# A minibinder against a DUF2849 domain-containing protein

The starting design is a 75-residue helical minibinder that finds no well-defined position on its target, a DUF2849 domain-containing protein from Alphaproteobacteria. All complexes described here are computer models, and their binding outcomes are predicted rather than measured.

Target sequence: MNDVTEDCSEYVVTANEVLSGDTVFRAADDEWVRGIDAAAVLKCEDTGFVALGEAQKDEHANIVMGAYLVEVSREGGAIRPVHIRERIRALGPTVRADLARAAQGFSTSEVVDQ

Starting binder: QFFSKLTKEQIKVVKKNIKRRVKLYYDYYKENKKKSKFSEKEFSKAMKKIIKEADKEDSKEKLLKLMQDLDYLFQ

The two are predicted to dock like this:
């Protein structure tokens, strides 16, 4: 059997919001959220590229910049990027720390005060 | 075509927010030095370069790259 179609990594779409520069993730309802645990998890790379294509419409509208796929795994039910660079990016500081991340159970105090 | 360009106002906001993210990332670096392979001098030098380049840049593509370079400094 072919490794390409049977090797199903999971992905999220991520980008930077143009006006804030904050890291954002694409949710299932075509919204952008600041908390990765609210992101739509895309099974297999093919599904990921379809979702990325839809996200690029918002990139063309200058809502976000640099949309791309990030491989993720589940750690105790939480969505976490596989690579440390993306993990730091997902949990790092934002200019709007009082908005979506706090509303979704994430806060900069988890990153800063620890 | 028209939608692929940043407005002058959006460019000003992006530049301002690159500088704000530099400050936030610098503060974050200081609290998380163990996780960085860069010395504080190297980090500060790279951040100054990003600010300097952002001040001169009006291209969406190049401003995005500067934003991404900032995220890379935590590797």
């Amino acid at each position: 059997m072919n490794d390409v179609t049977e090797d199903c990594s999971e992905y999220v779409v991520t980008a930077n919001e143009v006006l804030s520069g904050d890291t954002v993730f694409r949710a299932a309802d075509d919204e952008w959220v600041r908390g990765i645990d609210a992101a739509a998890v895309l099974k297999c790379e093919d599904t990921g590229f379809v979702a990325l294509g839809e996200a690029q419409k918002d990139e063309h509208a200058n809502i976000v910049m640099g949309a791309y796929l990030v491989e993720v795994s589940r750690e105790g039910g939480a969505i976490r990027p596989v690579h440390i660079r993306e993990r730091i990016r997902a949990l790092g500081p934002t200019v709007r720390a009082d908005l979506a991340r706090a509303a979704q159970g994430f806060s900069t105090s988890e990153v800063v005060d620890q | 075509q028209f939608f692929s360009k940043l407005t002058k106002e959006q460019i000003k906001v992006v530049k301002k927010n690159i500088k704000r993210r530099v400050k936030l990332y610098y503060d974050y670096y200081k609290e998380n030095k163990k996780k960085s392979k860069f010395s504080e001098k190297e980090f500060s030098k790279a951040m100054k370069k990003i600010i300097k380049e952002a001040d001169k840049e009006d291209s969406k593509e190049k401003l995005l790259k500067l934003m991404q370079d900032l995220d890379y400094l935590f590797q």

Each mutant is built on and compared with the template, the best design up to that point.

## Binder helices and the N-terminal loop

The first mutant carries D71H in helix 3, where the aspartate has no assignable partner. Predicted binding is about unchanged. The binder's placement remains uncertain, and the template stays.

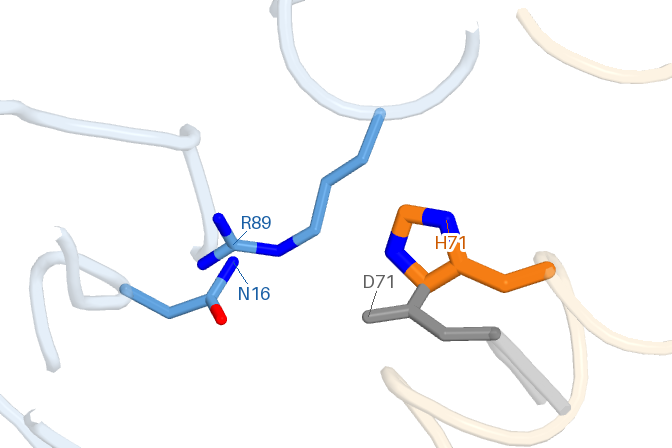
D71H near target N16 and R89, with the old side chain gray, the new one orange and target residues blue. Dashes in these pictures mark polar contacts in a single prediction; the description keeps to bonds found in a majority of the models.

The next mutant pairs L6K, in the N-terminal loop, with D71E; neither original residue has reliable contacts. Introducing both is predicted to lower binding, and they are dropped. With no settled pose, the loss cannot be traced to either change.

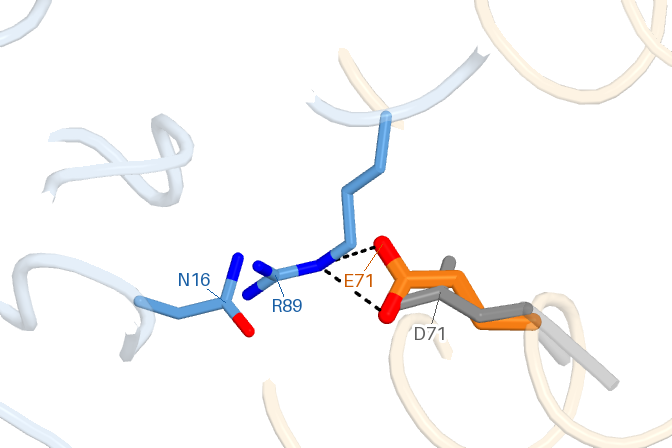
D71E with target N16 and R89.

N17M replaces a polar helix 1 residue, also without a known partner, with a hydrophobic one. The binder is expected to bind about as tightly. It still has no definite position, and N17 stays.

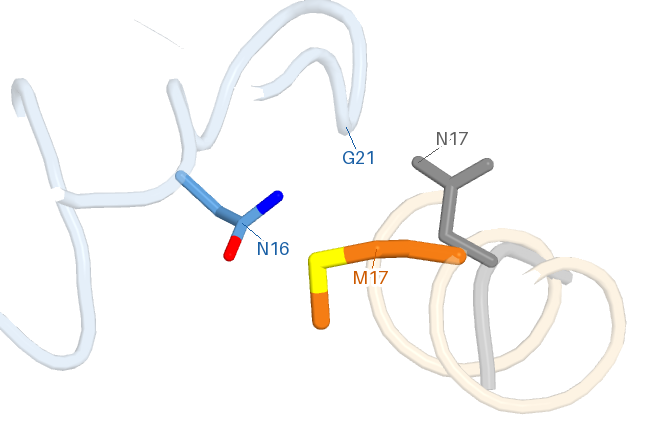
N17M with target N16 and G21, the old binder superposed on the new pose.

F3I and Q10D alter the N-terminal loop and helix 1, where contacts are likewise undefined. According to the model, they leave binding essentially unaffected. The pose is still unresolved, so this says little about either site, and neither change is kept.

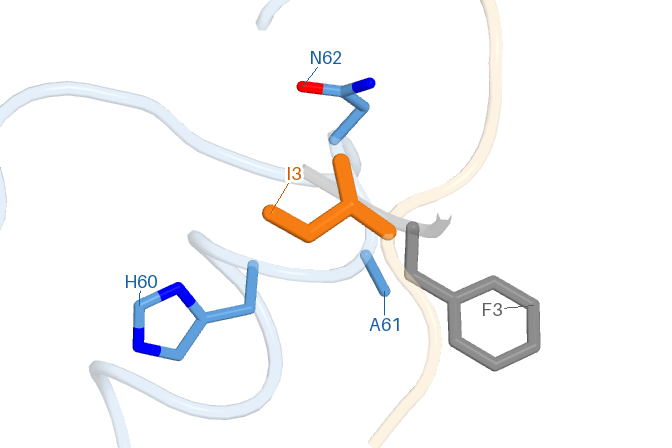
F3I with target H60, A61 and N62.

E31Y in helix 1 and Q68G in helix 3 replace two more residues without assignable contacts. The prediction is weaker binding, and both are discarded. Glycine can destabilize a helix, but no dependable pose emerges to explain the result.

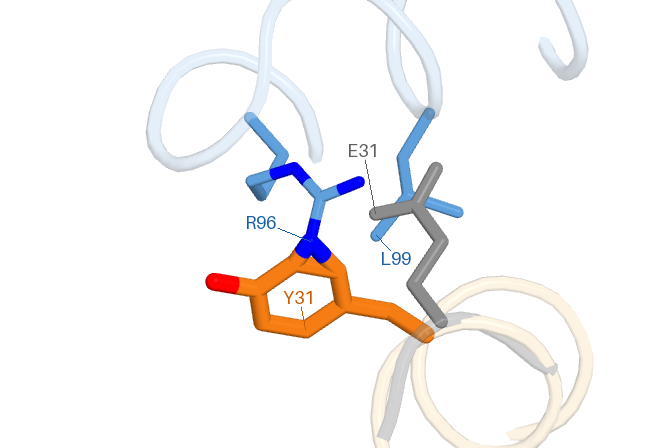
E31Y with target R96 and L99, the old binder superposed on the new pose.

E31K reverses the charge at the same helix 1 site, where the glutamate has no known partner. Introducing it is predicted to raise binding, and this mutant becomes the template. The binder now takes up a definable position, although K31 makes no persistent contact with the target. The benefit may be indirect, perhaps through longer-range electrostatics.

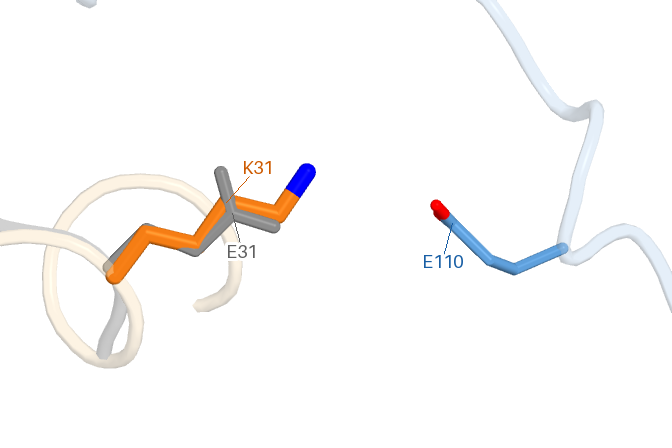
E31K with target E110.

## Helix 1 and the C-terminal end

D71Y replaces an aspartate that, in this template, lies against target R89. With tyrosine, the binder is expected to bind less tightly. The defined pose is lost, suggesting that a small acidic side chain suits the arginine better than a bulky ring. D71 is retained.

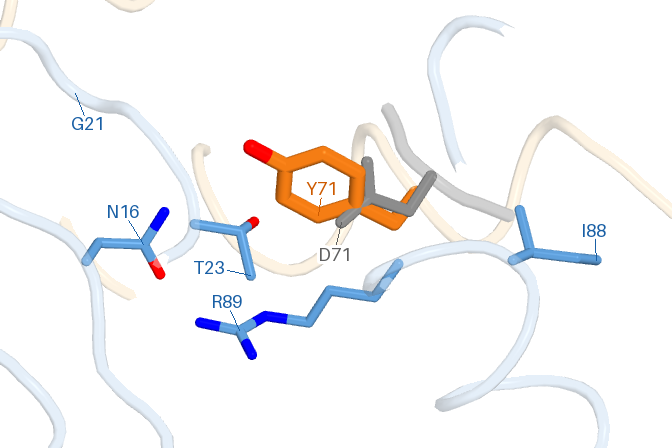
D71Y with target N16, G21, T23, I88 and R89, the mutant superposed on the earlier pose.

L24F changes a helix 1 leucine that only grazes target P93. According to the model, it greatly increases binding, and it is carried forward. F24 packs against target P93, F106 and T108. Nearby, binder R20 now rests on target S109, while binder R21 hydrogen-bonds to target T23 and packs against T108. The broad ring probably covers a surface that leucine could hardly reach, seating the neighbouring part of the helix as well.

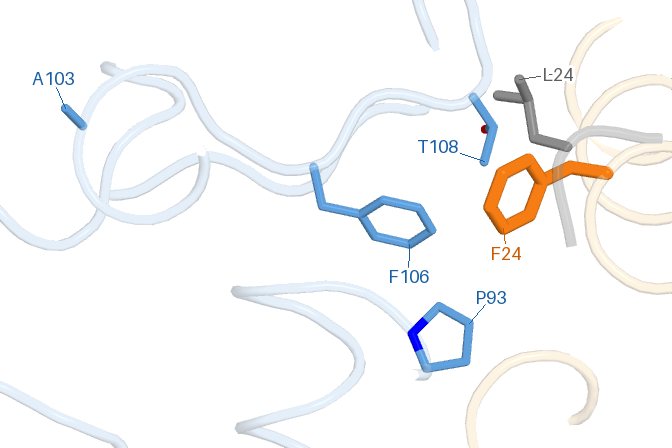
L24F with target P93, A103, F106 and T108.

Q75N shortens the C-terminal residue, which lies against target I84. Predicted binding weakens, so Q75 stays. The asparagine contacts target R85 instead, which suggests that the extra methylene of glutamine helps it reach the hydrophobic isoleucine.

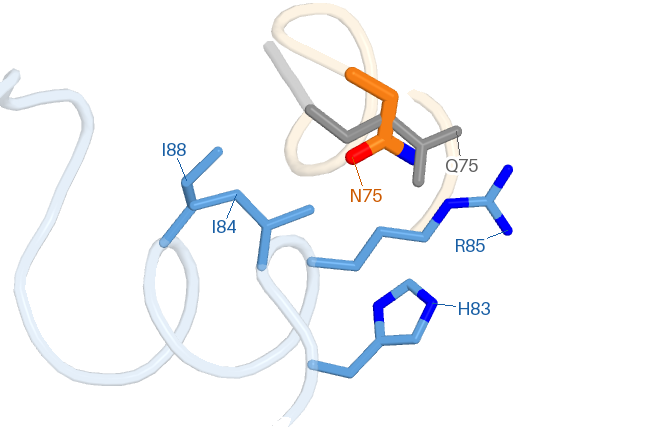
Q75N with target H83, I84, R85 and I88.

## The terminal loops and helix 3

K5P and M67F are made together. Binder K5 forms a backbone hydrogen bond with target N62, and binder M67 packs against target N16 and G21. Introducing the pair is predicted to lower binding sharply, and neither is kept.

The pose shifts: P5 only brushes N62, and F67 lies on target S20 and G21. Binder S4 loses its hydrogen bonds to target N62 and the H60 backbone, and binder Q10 leaves target V18. New packing of binder F24 on target T94 and A97 does not compensate. Proline, which restricts the backbone and lacks an amide hydrogen, may disrupt the loop, or the rigid ring at 67 may displace the binder; this mutant cannot separate the two.

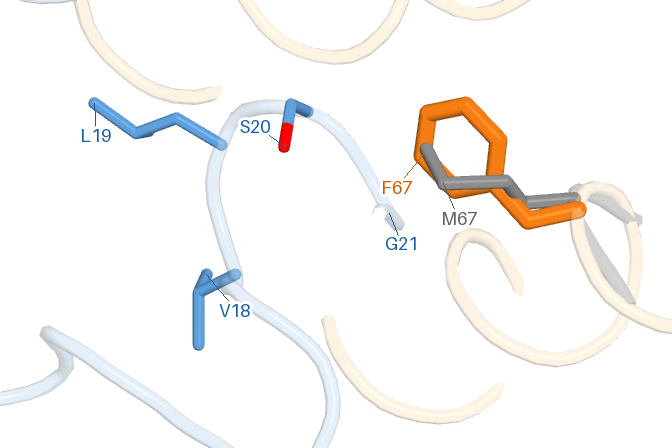
M67F with target V18, L19, S20 and G21, the old binder superposed on the new pose.

The next mutant combines L64A, at a leucine touching target M65, with F74Y, at a phenylalanine touching target I88 and P93. With both, the binder is expected to bind more tightly, and this becomes the template. A64 still meets M65, while Y74 keeps only P93. Binder K60 and Q68 gain hydrogen bonds to the backbone of target E59 and G66, respectively, although binder S4 loses its bond to target N62 and binder M67 leaves target N16. The smaller residue at 64 may let helix 3 settle closer.

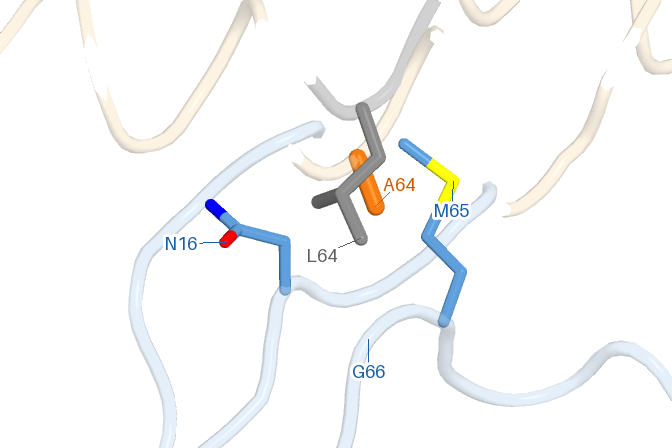
L64A with target N16, M65 and G66.

Y74F removes the hydroxyl from the ring resting on target P93. According to the model, binding is about the same, and Y74 stays. Phenylalanine packs on P93 too, so the hydroxyl seems dispensable. Because this reversal leaves A64 in place, it points to L64A as the main source of the preceding gain.

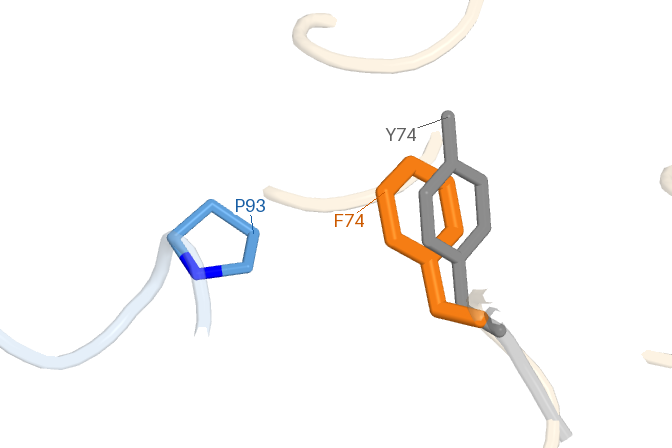
Y74F with target P93.

## The interface rim and target R89

K16R changes a helix 1 lysine that has no lasting contact with the target. Predicted binding is about unchanged, and the change is not adopted. The arginine just reaches target L19, while binder M67 loses contact with target G21. Position 16 appears peripheral, with little to distinguish the two basic residues.

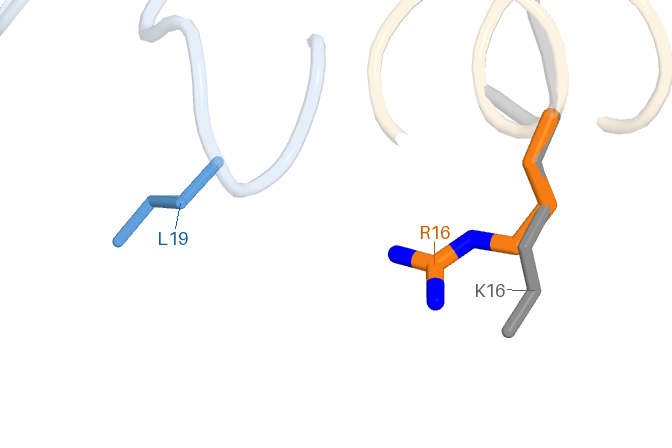
K16R with target L19.

F3Y adds a hydroxyl to a ring that lies across target Q56, E59 and H60. Introducing it is predicted to leave binding intact, and F3 stays. Y3 touches only H60, while binder Q68 gains packing on target Y68 and binder Q75 on target I84. These differences may offset each other, or the H60 contact may be sufficient.

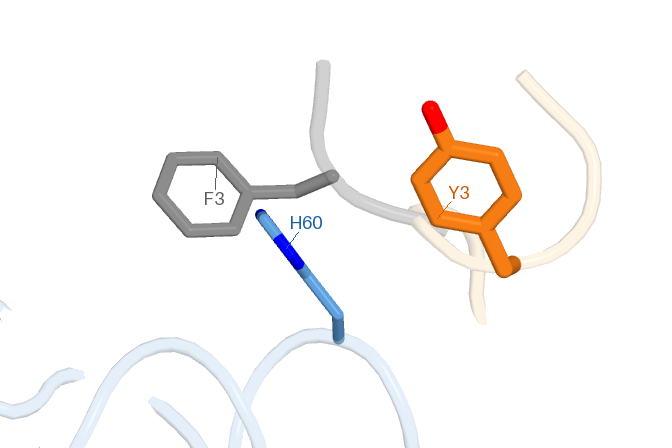
F3Y with target H60, the old binder superposed on the new pose.

D71E and Y74H alter an aspartate that packs against and forms a salt bridge with target R89, and a tyrosine resting on target P93. With both, the binder is expected to bind less tightly, so they are dropped. E71 still touches R89 but loses the salt bridge, and H74 contacts target I88 and P93. Binder R21 trades its hydrogen bond to target T23 for a salt bridge with target D22, and binder R20 bonds to the target S20 backbone. Glutamate may be too long to pair well with R89, but the more polar ring at 74 could equally be responsible.

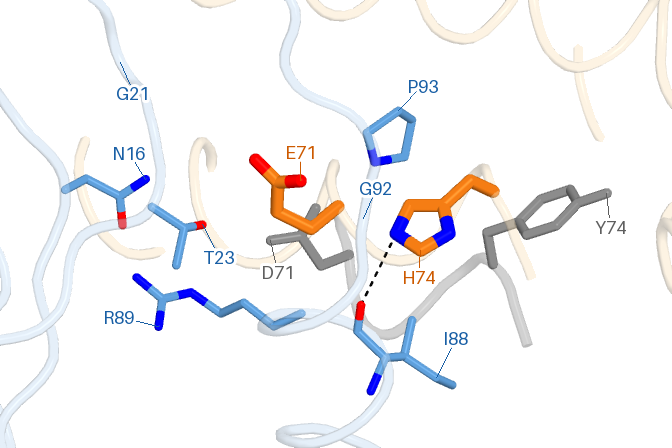
D71E and Y74H with target N16, G21, T23, I88, R89, G92 and P93.

K5R changes the lysine whose backbone hydrogen-bonds to target N62. According to the model, binding is essentially unaffected, and the template stays. R5 keeps that bond, as is reasonable for an interaction made by the main chain. Elsewhere, binder N17 and R20 gain hydrogen bonds to the target S20 backbone, while N17 loses one to the target V18 backbone and binder Y74 leaves target P93.

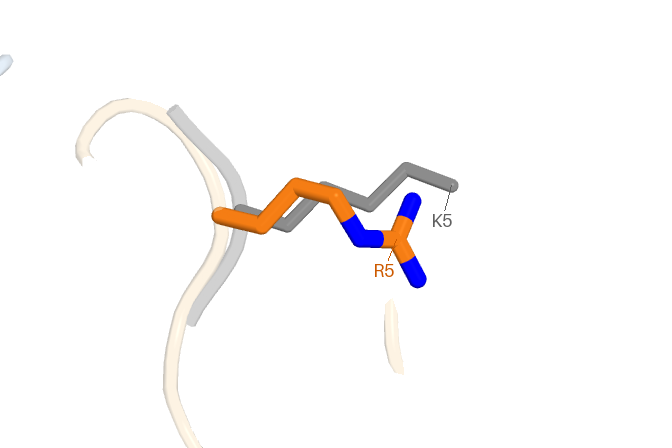
K5R, with no target residue near enough to be drawn.

## The interface as a whole

The best design carries L24F, E31K, L64A and F74Y. It has a confidently modelled interface and is predicted to bind far better than the starting design.

Final binder: QFFSKLTKEQIKVVKKNIKRRVKFYYDYYKKNKKKSKFSEKEFSKAMKKIIKEADKEDSKEKLAKLMQDLDYLYQ

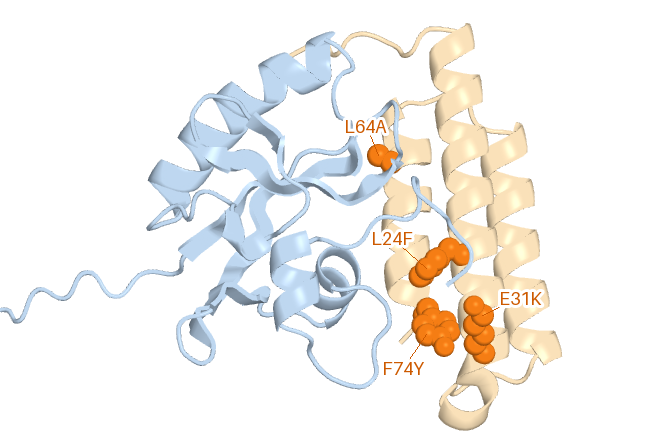
The final complex, with the target pale blue, the binder pale orange and side chains that differ from the start as orange spheres.

The predictions favor an aromatic ring at binder position 24, covering target P93, F106 and T108. This is the clearest gain from a single change, and binder Y25, Y28 and Y74 also gather around P93. Polar residues continue along helix 1: binder R20 and R21 hydrogen-bond to the target S109 backbone and to T23 and T108, and binder N17 to the backbone of target V18 and L19.

On helix 3, the models favor a small residue at 64 against target M65 and an aspartate at 71 paired with target R89. Phenylalanine and tyrosine serve about equally at 3 and 74, as do lysine and arginine at 5 and 16. Lysine is preferred to glutamate at 31, despite making no steady contact. The N-terminal loop appears to need a backbone free to hydrogen-bond with target H60 and N62.

The predictions argue against tyrosine at 71 and asparagine at 75. They also disfavor K5P with M67F, D71E with either L6K or Y74H, and E31Y with Q68G, although these changes are judged only as pairs.